# Designing a minibinder against a bacterial N-acetyltransferase domain

A surface rich in arginine is an awkward thing to bind. Its long, charged side chains are mobile and well solvated, and a partner has to repay the cost of ordering them and displacing their water. The site here, on a bacterial N-acetyltransferase domain-containing protein, combined several arginines with a glycine-containing loop and hydrophobic residues on the neighbouring helices.

Target sequence: MCLELTYAYEEPEEIRSLFQEYTELLLANEPAFRQYLDLQHYDQETAHPERKYGLPEGRLYLARWDGAAAGCGALRSLDSRRCELKRLYVRPAFRGRRIGEALLRRLLEDARAMGCRAVLLDTLPSLSSALRLYRRFGFYDIPRYNDSPLASTIYLQLDL

Starting binder, a helical protein of 69 residues: GRFKSAEEYEEFAERFSGLVMDMGDDPELLEVLAEYGFSEEQQREFMEALEEVRSEEELMELLARFASQ

The two are predicted to dock like this:
């Protein structure tokens, strides 16, 4: 039984599937998001993830469990001091193996190596399981820092 | 206690904490609690306490506290 975390830039089909699954999870938990969904932005991010998460100012990981794609996570620089965590997702069939923890820890290590002093993220209140994970790692509430169309968006930060 | 052996407790703790660390949703967490015999009232109390956990150490303390019930 072996977890492997690798850069995902050469795995477009697997990343497309994982990103689509994550978006479907968001829509299932917040149907109002459909009204504000930017399909062009979603299509571009899915088709060309390296544009948003490419090296050296970003990271995009694929997690494999015994060779099967199990999850993903992404990081991008916002400015000289701040990084943003995005697309942290573990497929339901693979939950319980601490894959999400491993992805998060790797992304935080990379954020430190990139010189970020803080990692930010946005999420939804209906994603209680994700909130539970982030808060357990010490993320705390902050004011809005982006143009999310949903007024209910929660913004969190972890100081590095 | 609730568990017949240290091995049974460790199995429970690993399953539950693993789901938490992988963003398992409330139904997934409740199913594990029900499988190990926690009453509906104990399940509710557990989930409420879980919202206040801010570290792995606190999670393990919560698990141990409910294991003694």
């Amino acid at each position: 039984m072996c977890l492997e975390l690798t850069y995902a830039y050469e795995e477009p089909e697997e990343i497309r599937s994982l990103f689509q699954e994550y978006t479907e999870l968001l829509l299932a938990n917040e149907p109002a998001f459909r009204q504000y969904l930017d399909l062009q932005h979603y299509d571009q991010e899915t088709a060309h993830p390296e544009r948003k998460y490419g090296l050296p100012e970003g990271r995009l990981y694929l997690a494999r469990w015994d060779g099967a794609a199990a999850g993903c996570g992404a990081l991008r620089s916002l400015d000289s001091r701040r990084c943003e965590l995005k697309r942290l997702y573990v497929r339901p069939a693979f939950r319980g193996r601490r894959i999400g923890e491993a992805l998060l820890r790797r992304l935080l290590e990379d954020a430190r190596a990139m010189g970020c002093r803080a990692v930010l993220l946005d999420t939804l209140p209906s994603l209680s399981s994700a909130l539970r994970l982030y808060r357990r790692f010490g993320f705390y509430d902050i004011p809005r820092y982006n143009d999310s169309p949903l007024a209910s968006t929660i913004y969190l930060q972890l100081d590095l | 206690g609730r568990f017949k052996s240290a091995e049974e407790y460790e199995e429970f703790a690993e399953r539950f904490s693993g789901l938490v660390m992988d963003m398992g949703d409330d139904p997934e967490l409740l199913e594990v609690l029900a499988e190990y015999g926690f009453s509906e009232e104990q399940q509710r109390e557990f989930m409420e306490a879980l919202e206040e956990v801010r570290s792995e150490e606190e999670l393990m303390e919560l698990l141990a506290r409910f294991a003694s019930q």

All structures and outcomes here are predictions, with no binding measurements behind them. Each candidate was made from the best design so far, the parent sequence, and compared with it. Residues numbered up to 69 below are the binder's, and higher numbers are the target's.

## Candidate 1

E51->W replaced a glutamate in the binder's third helix that formed a salt bridge with target R132. Checked in silico, it looked like a downgrade, and the parent sequence was retained. The variant could not be placed reliably on the target. Tryptophan removed the charge and added a bulky ring, either of which could have hurt.

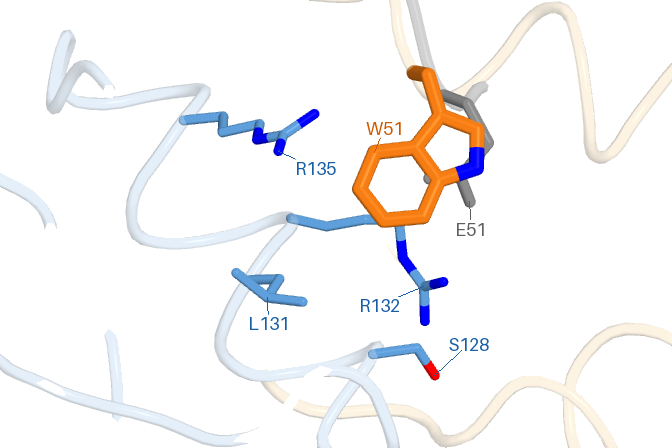
E51->W near target R132 and R135, with the old side chain in gray, the new one in orange and target residues in blue. Here and below, any dashes link polar atoms that lie close in one sampled model; the text goes by what most predictions agree on, which may be fewer bonds.

## Candidate 2

E51->D/E56->D shortened two acids, the first paired with target R132 and the second, in helix 4, only grazing R136. This binder was predicted to outbind the parent sequence and replaced it. D51 kept its salt bridge, while D56 lay against R136 and paired with both it and R105, despite the nearby negative charge of E101. The new ion pairs were a plausible source of the gain, though neither edit was tested alone.

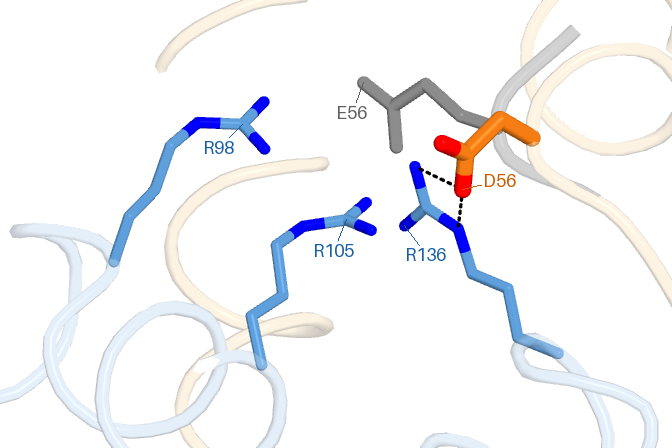
E56->D with target R98, R105 and R136.

## Candidate 3

G18->A added a methyl group in helix 1, where glycine had made only marginal contact with target G96 and R98. It left the binder stronger by prediction and was carried forward. A18 settled against G96, and binder S17 gained a hydrogen bond to R136. Alanine probably filled a small gap while also stabilising the helix.

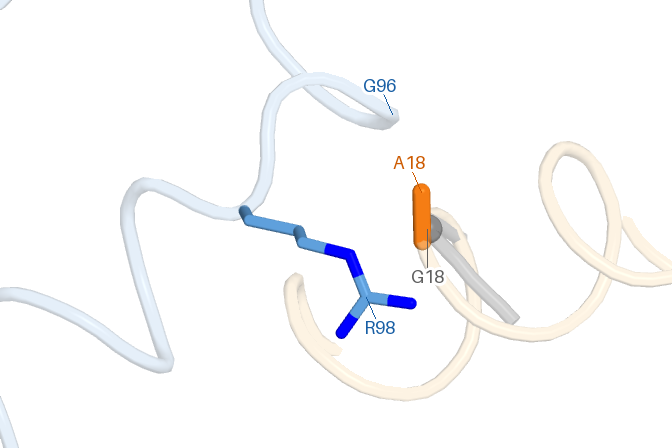
G18->A beside target G96 and R98.

## Candidate 4

E14->Q/D26->T/E28->T/L59->D altered three acids, paired respectively with target R98, R132 and R95, and a leucine resting against R136. The calculation flagged a large affinity loss, and the edits were dropped. No dependable binding mode emerged. Losing those salt bridges together was a likely cause, but putting a charge in place of L59 could also have contributed.

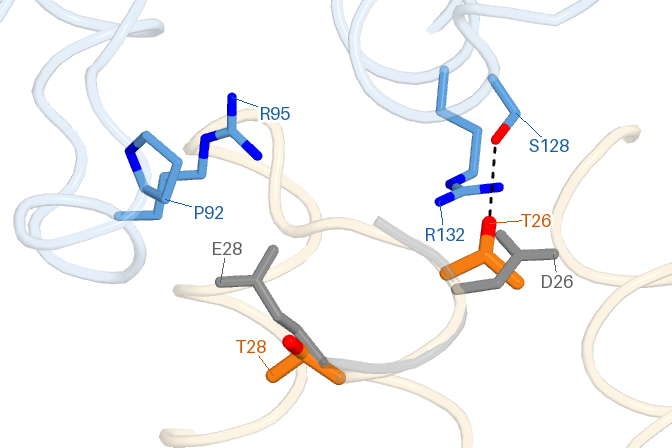
D26->T/E28->T with target P92, R95, S128 and R132.

## Candidate 5

D22->Y changed a helix 1 aspartate that nestled among target V90, R95 and R98 and hydrogen-bonded to the backbone from G96 through G100. In silico this was a severe downgrade, and it was discarded. The model no longer settled on a complex. A loop presenting successive backbone NH groups makes a natural nest for a small anion, and tyrosine presumably had neither the charge nor the shape for it.

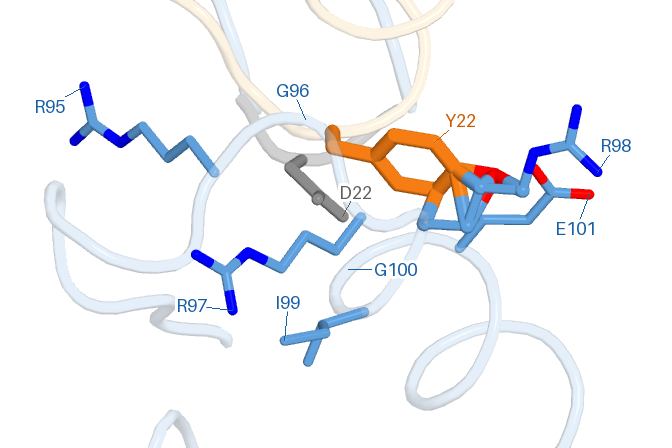
D22->Y at the target segment from R95 to E101.

## Candidate 6

G24->A/D25->Q/E48->A/R54->Y combined four edits. Loop residues G24 and D25 had brushed target R95 and S129, with G24 also skimming R132. E48 had no persistent partner, and R54 lay against the like-charged R135.

The resulting binder was predicted to outperform the parent sequence, and all four edits were kept. Q25 hydrogen-bonded to S129, and Y54 preserved the contact with R135 without the repulsion. The two alanines added no contacts, and the bond from S17 to R136 disappeared. Relief of repulsion and the new hydrogen bond were both reasonable explanations, but could not be separated.

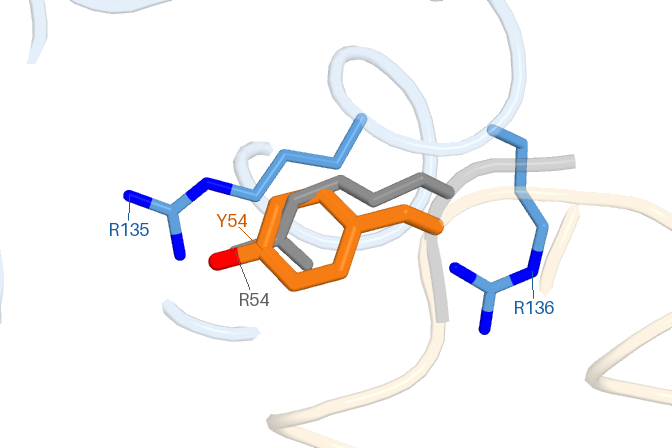
R54->Y beside target R135 and R136.

## Candidate 7

D22->M/D26->R replaced the aspartate held by the target's G96 to G100 backbone and the one paired with R132. The pair left a far weaker binder in the prediction and was set aside. Its position on the target was uncertain. Methionine could not reproduce the carboxylate's hydrogen bonds, and R26 would have faced another arginine, so either edit might have sufficed.

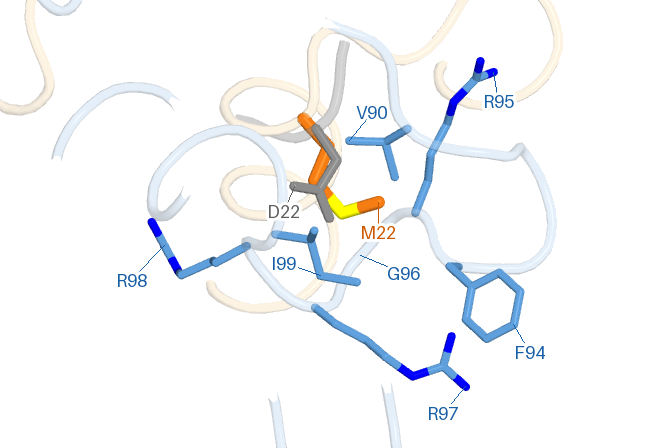
D22->M, laid onto the earlier design's pose, with target V90 and F94 to I99.

## Candidate 8

L29->H changed a helix 2 leucine that had only a glancing contact with target R132. It was flagged for a large predicted affinity loss and not kept. H29 touched R132 just as lightly, while binder M21 gained contact with R98 and S17 lost its hydrogen bond there. These shifts hardly explained so large an effect. The leucine may have been supporting the binder's own fold.

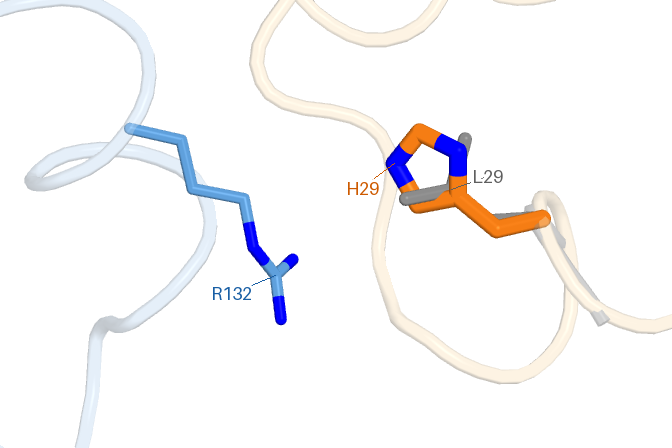
L29->H near target R132.

## Candidate 9

M23->F edited the loop methionine that sat among target L88, Y89, S129, A130 and L133, with its backbone hydrogen-bonded to S129. Computationally it looked like a major downgrade, so methionine stayed. F23 kept most of those contacts but traded Y89 for V90, and the backbone of D22 gained a hydrogen bond to R95. The contacts alone did not account for the drop, but a rigid ring may have fitted the pocket less comfortably than a flexible chain.

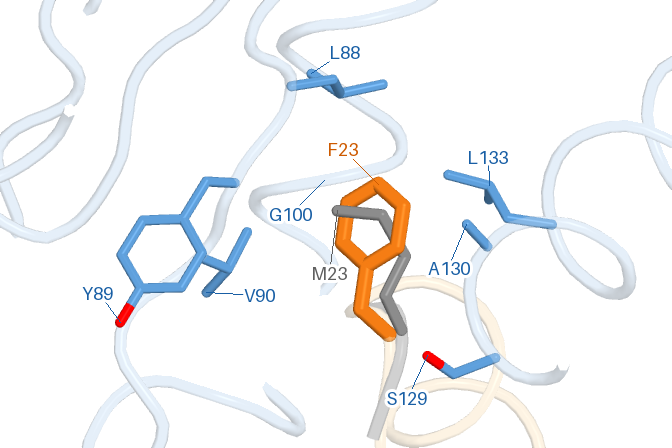
M23->F among target L88, Y89, V90, S129, A130 and L133.

## Candidate 10

A18->H/L29->M/M47->L/D56->S changed the alanine now lying against target G96 and R98, two residues at the fringe of R132, and an aspartate that in this parent's model only grazed R136. The binder was predicted to fall far short of the parent sequence and was abandoned. No trustworthy pose was found. Histidine may have crowded the target loop, though the other edits could not be cleared.

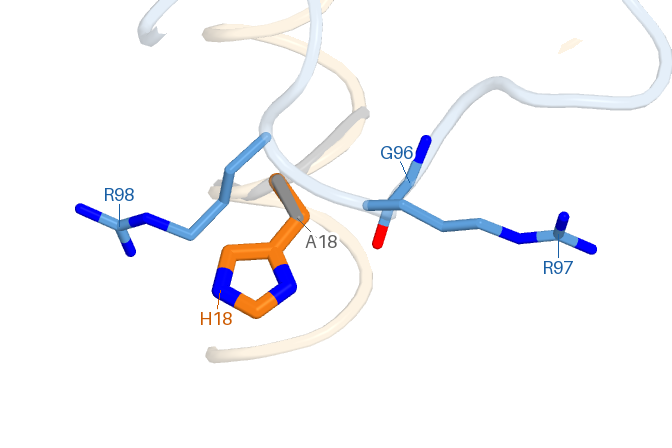
A18->H against target G96, R97 and R98.

## Candidate 11

E28->S removed the helix 2 carboxylate paired with target R95. This left a weaker binder by prediction, and the glutamate was retained. S28 made no lasting contact with the target. Being short and neutral, it probably could neither reach nor attract the arginine.

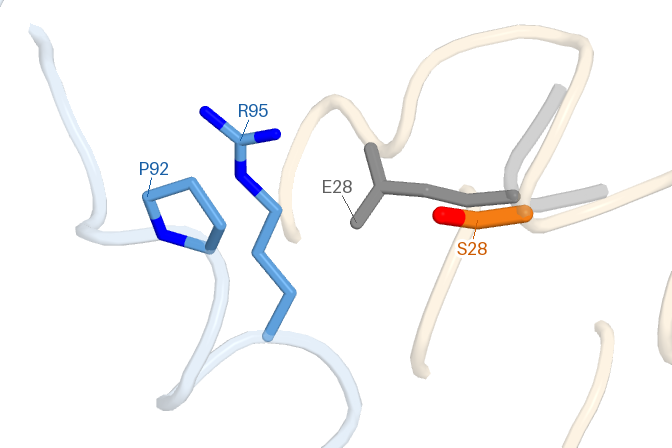
E28->S with target P92 and R95.

## Candidate 12

Y54->F took the hydroxyl off the ring lying against target R135. It registered as a possible neutral change in computed affinity, and the parent sequence stood. F54 made the same contact, suggesting that the ring mattered more than the hydroxyl in this background. Aromatic faces are good partners for arginine's flat, cationic guanidinium group.

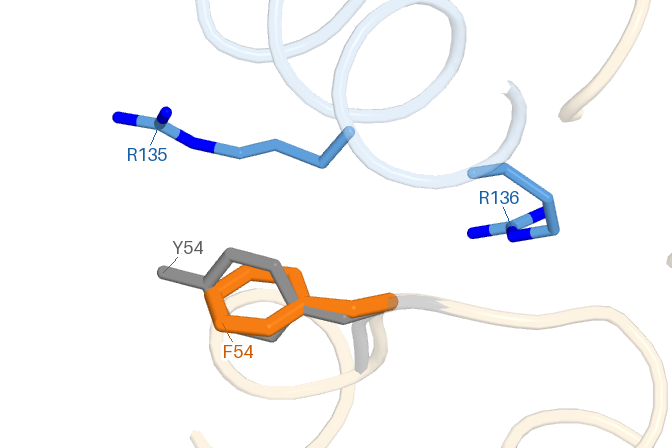
Y54->F beside target R135 and R136.

## Candidate 13

M47->Q put an amide in helix 3, where methionine had just reached target R132. Checked in silico, it appeared to be a step down and was not adopted. Q47 had no stable target contact, although binder V20 now met R136. So little interface was lost that poorer hydrophobic packing within the binder seemed a likelier cause.

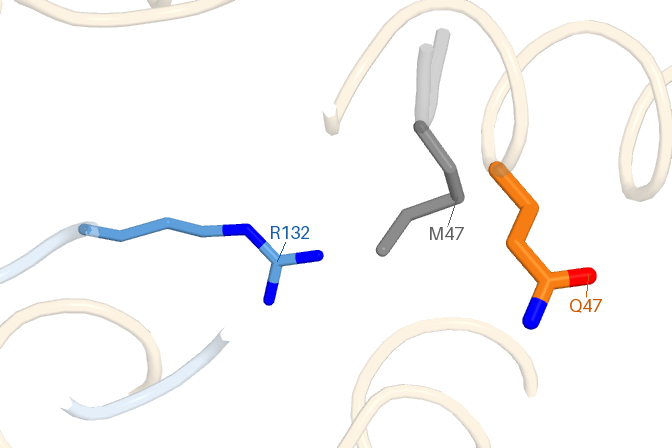
M47->Q near target R132.

## Candidate 14

M47->I gave the same methionine, at the edge of target R132, a branched hydrocarbon side chain. This binder was predicted to roughly match the parent sequence, which stayed in place. I47 skimmed R132 much as methionine had. Together with the glutamine result, this suggested that the position needed hydrophobicity more than a particular shape.

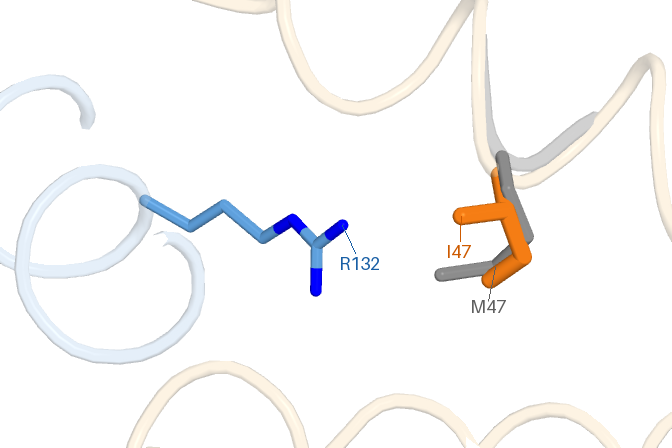
M47->I near target R132.

## Candidate 15

A18->I/D22->N/E28->W/V53->I altered the alanine against target G96 and R98, the aspartate bound to the loop backbone, the glutamate paired with R95, and a valine touching R136. The set left a much weaker predicted binder and was rejected. The complex could not be modelled with any certainty. Asparagine kept aspartate's size without its charge, which may have undone the backbone interaction, but the lost salt bridge and added bulk were also suspects.

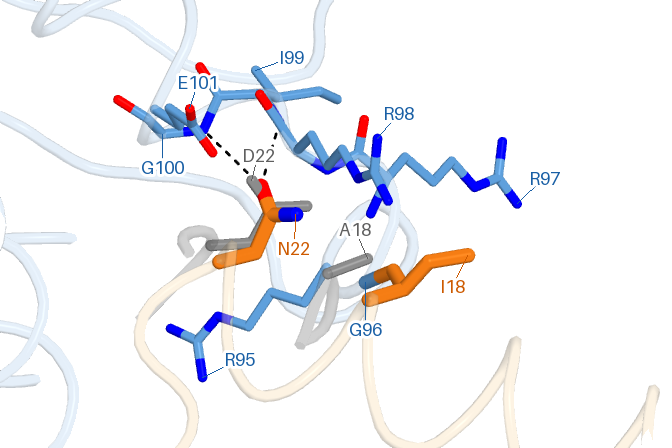
D22->N/A18->I along target R95 to E101.

## Candidate 16

L63->Y changed a helix 4 leucine that had no regular contact with the target. The prediction flagged an affinity gain, and this became the parent sequence. Y63 also stayed clear of the target, but binder Y54 gained a hydrogen bond to R135 while S17 lost its bond to R98. The effect was presumably indirect, perhaps a small repacking of the helices, and the contacts did not settle the cause.

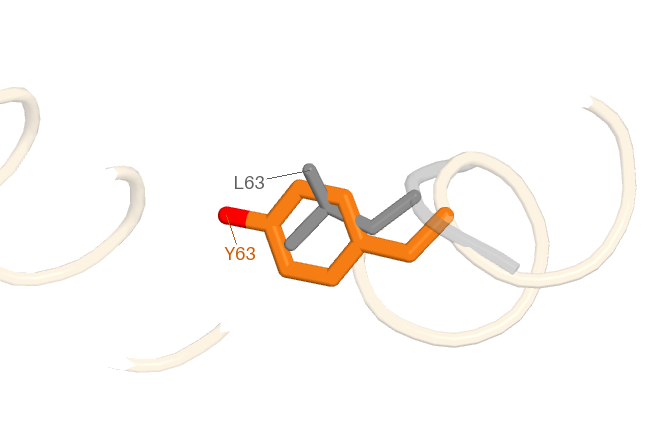
L63->Y, with no target residue close enough to be drawn.

## Candidate 17

A18->D/L19->N/M21->V/L50->W changed four packing residues. A18 had lain against target G96 and R98, L19 against R95 and G96, and L50 against R132. M21 had contacted E101, L133, R136 and F137, and shared a backbone hydrogen bond with E101. In silico the combination looked like a steep downgrade, and it was not kept.

D18 formed a salt bridge with R98, but binder E14 lost its own. N19 largely withdrew, and V21 kept the backbone bond and met R98 but no longer reached R136 or F137. W50 added contact with S128 and a backbone hydrogen bond to R132. Binder V20 and A24 picked up S129 as M23 let go of it, and E28 lay closer against R95. The new contacts apparently failed to repay the lost hydrophobic packing, though no single edit could be blamed.

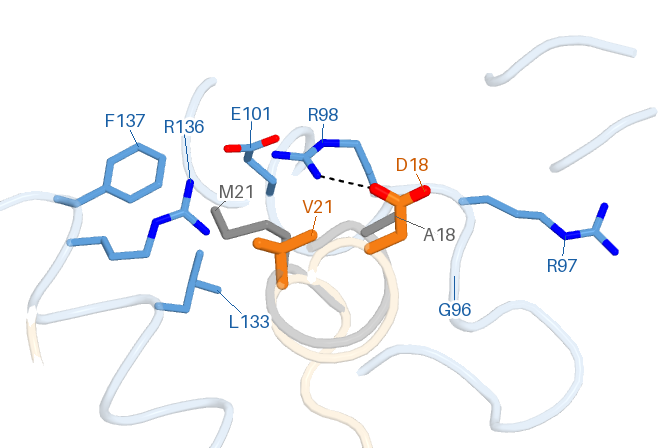
M21->V/A18->D with target G96, R98, E101, L133, R136 and F137.

## The best design

Candidate 16 was the best overall, carrying G18->A/G24->A/D25->Q/E48->A/E51->D/R54->Y/E56->D/L63->Y. It was predicted to bind far better than the starting design, with a confidently modelled interface.

Final sequence: GRFKSAEEYEEFAERFSALVMDMAQDPELLEVLAEYGFSEEQQREFMAALDEVYSDEELMELYARFASQ

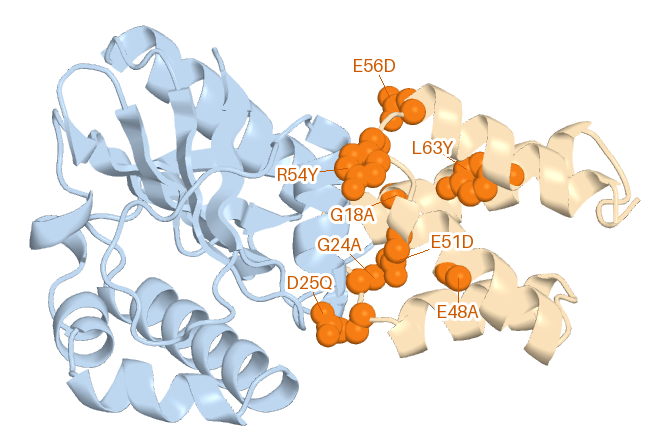
The final complex, with the target in pale blue, the binder in pale orange and side chains that differ from the start as orange spheres.

## What this target wants

The predictions favored a central aspartate at binder position 22, bound to the target's G96 to G100 backbone, and every candidate that replaced it fared far worse. Beside it, they favored a flexible methionine at 23 in the pocket around L88 and L133, and alanine at 18 against the loop. L19 and M21 completed this hydrophobic patch, though neither was tested alone.

Around that centre, the favored design met arginines with acids: E14 with R98, E28 with R95, D26 and D51 with R132, and D56 with R136. It also placed an aromatic ring at 54 against R135, leucines at 50 and 59 against R132 and R136, and Q25 within hydrogen-bonding reach of S129. Away from the main contacts, the predictions preferred hydrophobic residues at 29 and 47, and tyrosine at 63.

They argued against neutralising the paired acids, putting a ring at 22 or 23, or making the supporting hydrophobic positions polar. Anything larger than alanine at 18 also looked risky, although that evidence came only from combined edits.